# Minibinder variants against the Lachnospira eligens arginine repressor

Target, the arginine repressor: MKTDRHKKILEVIDRYEVGTQEELAKILNDEGYNVTQATVSRDIRELNLSKVSVDGKRTRYATLTKDKPVASDKFLTVLKEGFVSMDMAQNILVIKTAPGMAMAVCAAIDALEWNEIVGSIAGDDTIMCAVRTVNDTLLVMNKIKKLIKNN

Starting binder: GTEELIEELIRLIERMKISFERFIAAKGRDTKRKYRARFQKAQIKAPKLARYLLDEDPEYEPILRPLSRKASFYFVTYLKVEKRVIEKKRRAKQ

The predicted pose of the binder on its target:
Amino acid sequence: MKTDRHKKILEVIDRYEVGTQEELAKILNDEGYNVTQATVSRDIRELNLSKVSVDGKRTRYATLTKDKPVASDKFLTVLKEGFVSMDMAQNILVIKTAPGMAMAVCAAIDALEWNEIVGSIAGDDTIMCAVRTVNDTLLVMNKIKKLIKNN
Amino acid sequence: GTEELIEELIRLIERMKISFERFIAAKGRDTKRKYRARFQKAQIKAPKLARYLLDEDPEYEPILRPLSRKASFYFVTYLKVEKRVIEKKRRAKQ
Repeated sequence: MKTDRHKKILEVIDRYEVGTQEELAKILNDEGYNVTQATVSRDIRELNLSKVSVDGKRTRYATLTKDKPVASDKFLTVLKEGFVSMDMAQNILVIKTAPGMAMAVCAAIDALEWNEIVGSIAGDDTIMCAVRTVNDTLLVMNKIKKLIKNN
Repeated sequence: GTEELIEELIRLIERMKISFERFIAAKGRDTKRKYRARFQKAQIKAPKLARYLLDEDPEYEPILRPLSRKASFYFVTYLKVEKRVIEKKRRAKQ
């Protein structure tokens, strides 16, 4: 029962873009598993599922892999200690860093593999990111703010 | 005081350099794991110490900038090597 439910959960999140626990519970109950919100929440924790960004606006549940880029301690430390400020020039995101840290901060951001960023270059204390659209640039700035504030 | 912390930063960066070189040269998995851990421990501490020193006295910037460049170089170079090792393992399992 529990093993069968966990296998179904993994199949569902692979097949569909599931963004909430309520969506997951509904799909499982439609398949006859008769689950509560508490059961689904526990299953998510036991399977080590996380919400991941699809395009900066939407999230979905996915399994974490060791090879997928996540905000690990080494990247977060570099980002937090190196970051000074940022601003946008339309679809160009300009990030100022502590002296000598632009290359490291840029590498930390690149490792996150955000689709909104077309490419970046780093100087000594300045990073310029080419972003696809002005709206995407706002989204990237918000994602950076969250990473810095959450730690 | 502050001069001792700059010397500590220099030692952390030297530790990054040596640990990286030994990681590259190591033949065994346990030896590679050991030097990777040493590298990562120093790599996490160095930017924190550099930022602290800069915040304490901005006049240290001319000393801190080249040190931070060196630490950044080893961080970026290590990430490139780590990525290449991971890709090799994936191909070997196919």

The site comprised target residues D73–V84 and A98–A107 and the acidic loop pair D124/D125, offering nonpolar surface alongside charged side chains. The binder faced it with helices 2 and 3. All structures and binding effects described here came from computation, not experiment. Mutations refer to the binder, and each candidate was compared with its parent, the best design up to that point.

## I86→K + R90→Y

Predicted binding was essentially unchanged, and the starting design remained the parent. Neither helix 3 position made steady contact with the target before or after mutation.

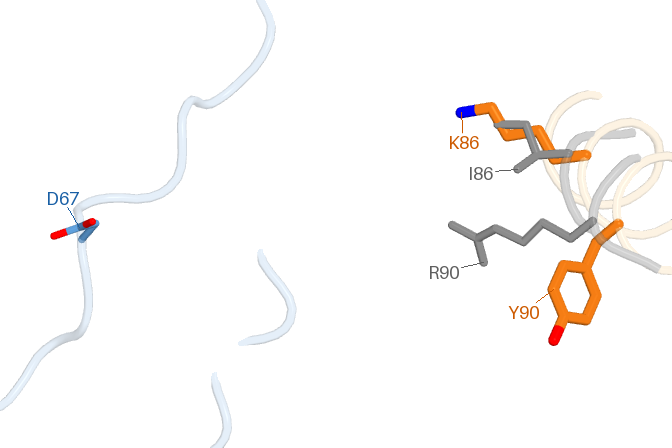
I86→K and R90→Y with target D67, showing old side chains in gray, new ones in orange and target residues in blue. These views use one predicted model apiece and draw its polar contacts as dashes; the description keeps to bonds found in a majority of the models.

## S72→T + I86→E

Computed binding went up, and this candidate became the parent. On helix 3, T72 kept the serine's hydrogen bond to the target G100 backbone and its contact with A104, while also reaching target M103. Threonine adds a methyl group without giving up the hydroxyl, which plausibly suited this partly nonpolar spot. Position 86 stayed out of contact, although its contribution was not isolated.

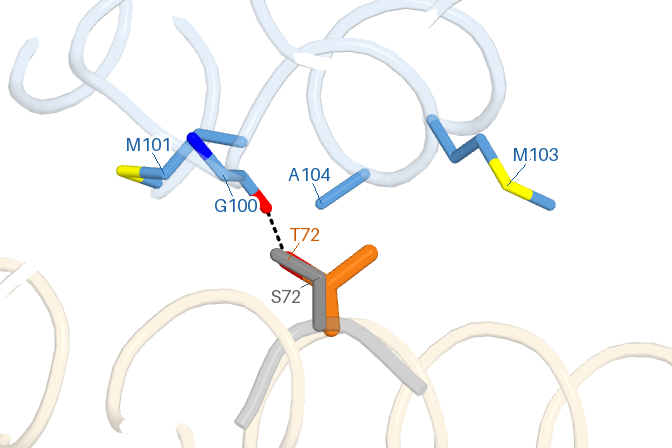
S72→T with target G100, M101, M103 and A104.

## D30→R + P47→F + S68→A

This candidate came out ahead in the prediction, and all three mutations were carried forward. On helix 2, P47 had rested against target E81, whereas F47 met the hydrophobic target residues V78, M101 and A104. On helix 3, A68 retained target G100 and added M101. Position 30 had no steady contact either way. Better nonpolar burial and higher helix propensity may both have helped, but no single mutation could be credited.

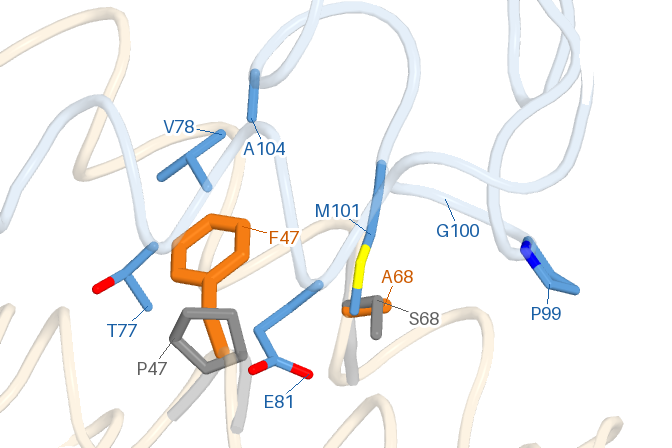
P47→F and S68→A with target V78, E81, G100, M101 and A104.

## L54→W + T72→Y

Predicted binding was sharply reduced, and the parent was kept. W54, on helix 2, extended the leucine's contact with target P99 to V84 and A98. Y72 still touched target M103 and A104 but lost the hydrogen bond to G100. Nearby, binder A68 and F75 lost target M101 and A104, respectively, suggesting that tyrosine was too bulky for this close approach.

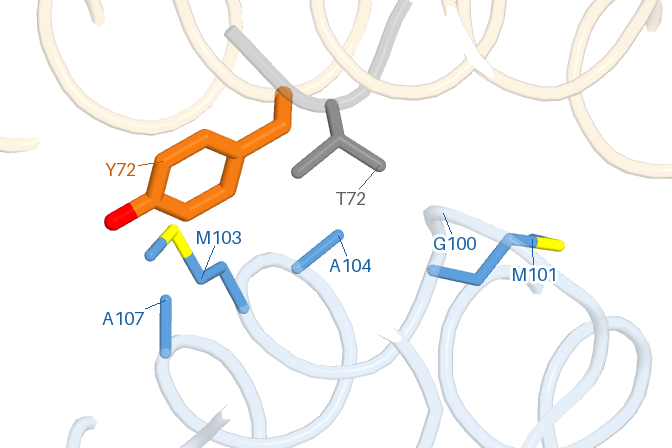
T72→Y with target G100, M103, A104 and A107.

## Q43→F + T72→S

The predicted effect was neutral, so neither mutation was retained. On helix 2, Q43 had lain against target K74 and hydrogen-bonded to its backbone; F43 touched target V78 instead. S72 preserved the bond to target G100 but lost M103. New contacts from binder F47 and R51 may have offset these losses.

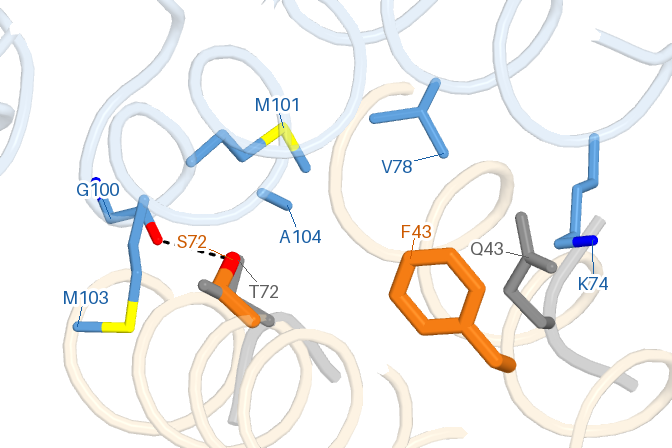
Q43→F and T72→S with target K74, V78, G100 and M103.

## T72→S + L79→V

Computed binding held about level, leaving the parent in place. Here S72 kept all of threonine's partners, and V79 on helix 3 contacted target F75 as leucine had. Both smaller side chains appeared to be tolerated.

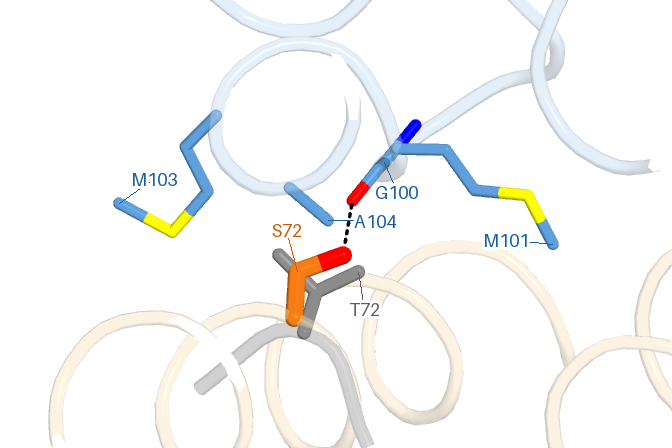
T72→S with target G100, M101, M103 and A104.

## Q43→W + E61→F + E82→D

This combination came out behind in the prediction and was dropped. W43 lay against target K74 and F75 without glutamine's backbone hydrogen bond. On helix 3, F61 touched target P99 as glutamate had, while D82 lost the salt bridge to target K74, probably because aspartate is one methylene shorter. Either lost polar interaction could have contributed.

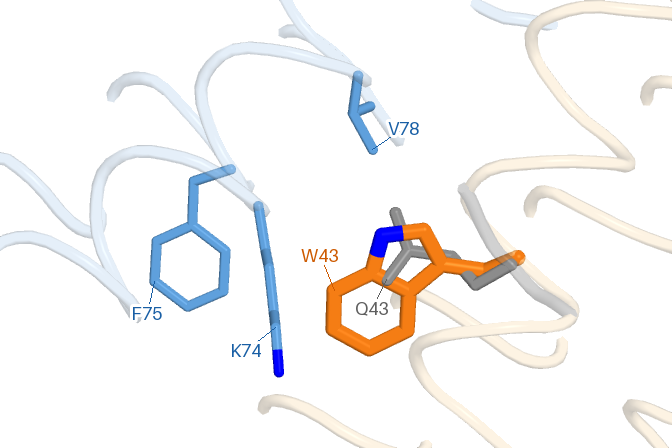
Q43→W with target K74, F75 and V78.

## Q43→Y + R69→Y

Predicted binding was about the same, and the parent stood. Y43 contacted target K74, F75 and V78, with its hydrogen bond going to the target F75 backbone. On helix 3, Y69 exchanged arginine's salt bridge to target D124 for contact with M103. Binder E82 also lost its bridge to target K74, so added packing may have balanced lost charge pairing.

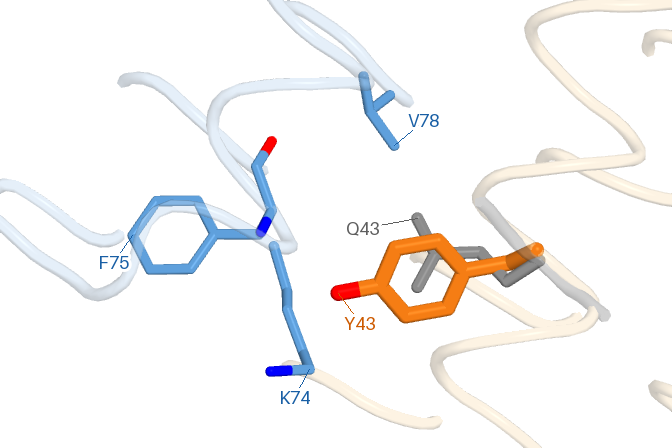
Q43→Y with target K74, F75 and V78.

## Q40→E + L79→V

Computed binding went up slightly, making this candidate the parent. On helix 2, E40 kept glutamine's contact with target K74 and added a salt bridge to it. V79 still touched target F75, while binder F75 and Y78 gained contact with target K74. The new charge pair was a plausible cause, given that L79→V had appeared in a neutral combination, but Q40→E was not tested alone.

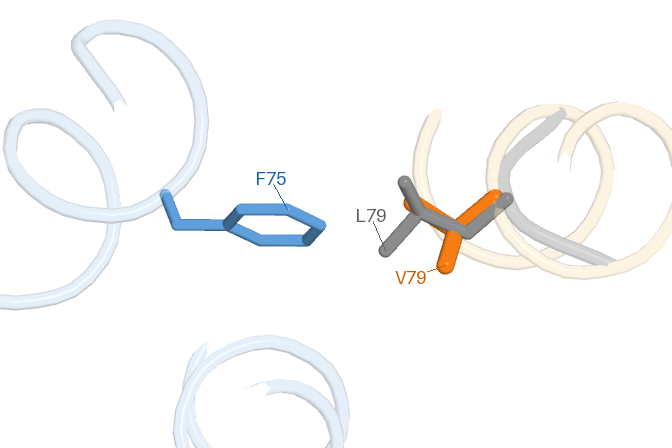
L79→V with target F75, the old binder superimposed on the new pose.

## R29→S + Q43→F + A71→I

The prediction placed this candidate level with the parent, which was retained. F43 again traded the hydrogen bond to target K74 for nonpolar contact with V78. Positions 29 and 71, on helices 2 and 3, had no steady target partner in either form.

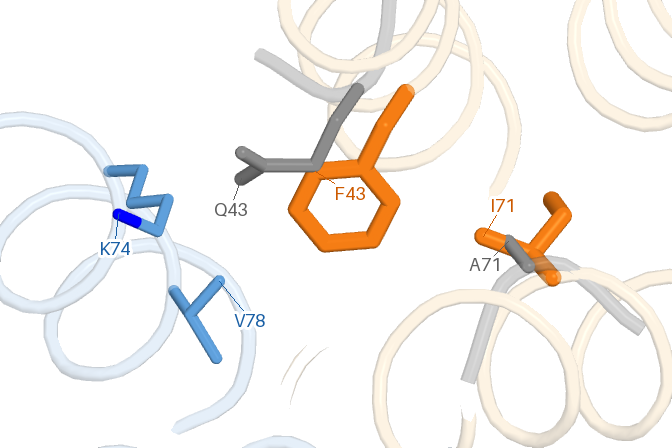
Q43→F and A71→I with target K74 and V78.

## Q43→F + V81→F

The predicted effect was negative, and the pair was discarded. Position 43 made the same switch from target K74 to V78, and neighbouring binder I44 lost target D73 and K74. Position 81, on helix 3, stayed off the interface. Because Q43→F had been tolerated in other combinations, the contacts did not clearly explain the decline.

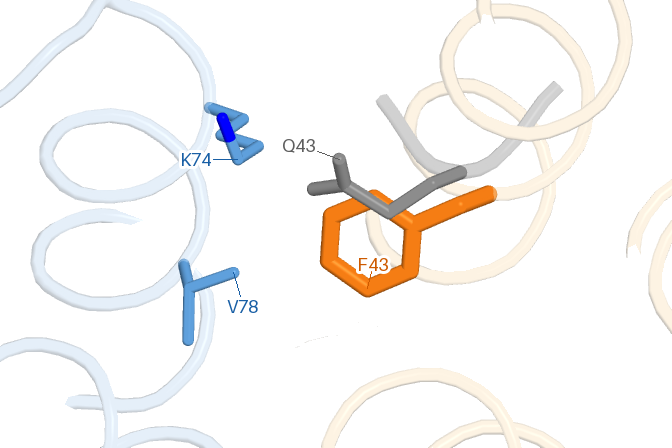
Q43→F with target K74 and V78.

## A68→L + R69→G + T72→S

Computed binding went down, so the parent was kept. L68 held target M101 but lost G100, while G69 gave up the salt bridge to target D124 and only grazed G100. S72 kept its hydrogen bond but lost target A104. Leucine may have crowded the target loop, and glycine may have loosened helix 3; these effects were not separated.

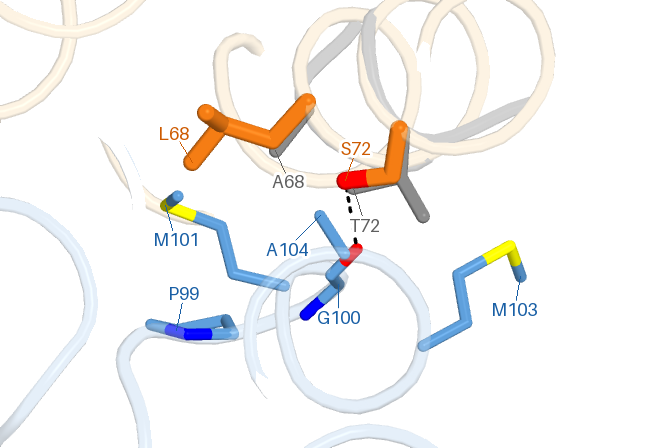
A68→L and T72→S with target G100, M101, M103 and A104.

## R69→H + K93→Y

Predicted binding showed little change, and neither mutation was adopted. H69 replaced the salt bridge to target D124 with a hydrogen bond and touched G100, perhaps an adequate substitute. Near the binder's C-terminus, Y93 reached target I27 and D30, where lysine had made no steady contact. These additions outside the main site brought no net predicted gain.

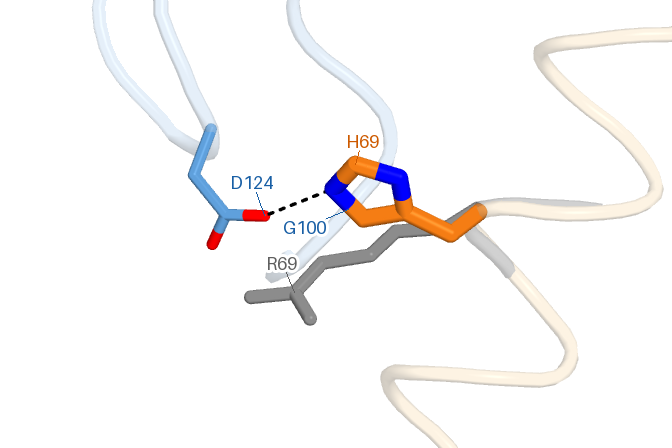
R69→H with target G100 and D124, the old binder superimposed on the new pose.

## R36→M + D57→A

The predicted effect was negligible, and the parent stayed. Position 36 on helix 2 and position 57 in a loop lacked steady target contacts both before and after.

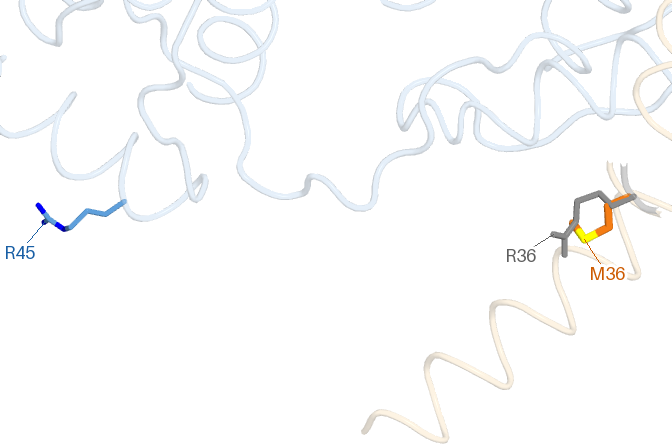
R36→M with target R45.

## L54→W + F75→V + E82→D

Predicted binding was reduced, and the mutations were not kept. Binder F75, on helix 3, had spanned target K74, F75, V78 and A104, but valine reached only A104. D82 again lost the salt bridge to target K74. W54 added target V84 and A98, apparently without compensating for the missing ring and charge pair.

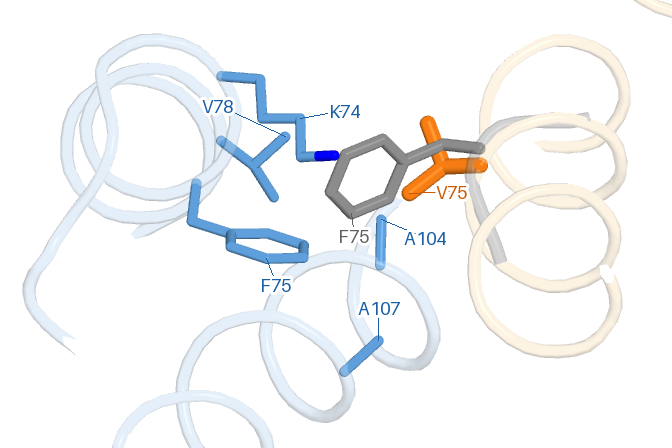
Binder F75→V with target K74, F75, V78 and A104.

## Final design and interface preferences

The best design carried D30→R + Q40→E + P47→F + S68→A + S72→T + L79→V + I86→E. It came out far ahead of the start in the prediction, with a confidently modelled interface.

Final binder: GTEELIEELIRLIERMKISFERFIAAKGRRTKRKYRARFEKAQIKAFKLARYLLDEDPEYEPILRPLARKATFYFVTYVKVEKRVEEKKRRAKQ

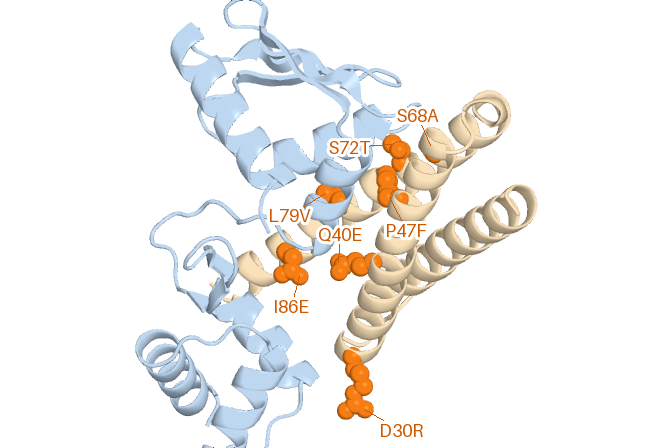
The final complex, with the target pale blue, the binder pale orange and side chains that differ from the start as orange spheres.

The predictions favored a hydrophobic centre, with phenylalanines at binder positions 47 and 75 sharing target V78 and A104, and valine or leucine at 79 against target F75. Beside target G100 they favored small binder residues: alanine at 68 and a compact hydroxyl at 72, where threonine was retained and serine was sometimes tolerated.

Around this centre, the favored arrangement paired binder E40 and E82 with target K74, and binder R65 and R69 with target D124. Binder Q43 and R51 supplied hydrogen bonds to the target backbone, although positions 43 and 69 accepted some substitutions.

The predictions disfavored combinations that placed bulk at binder 68 or 72, shrank F75, shortened E82 or put glycine at 69, though each was tested only alongside other mutations. Extra contacts were not sufficient: no candidate with an aromatic residue at 43 or tryptophan at 54 improved predicted binding.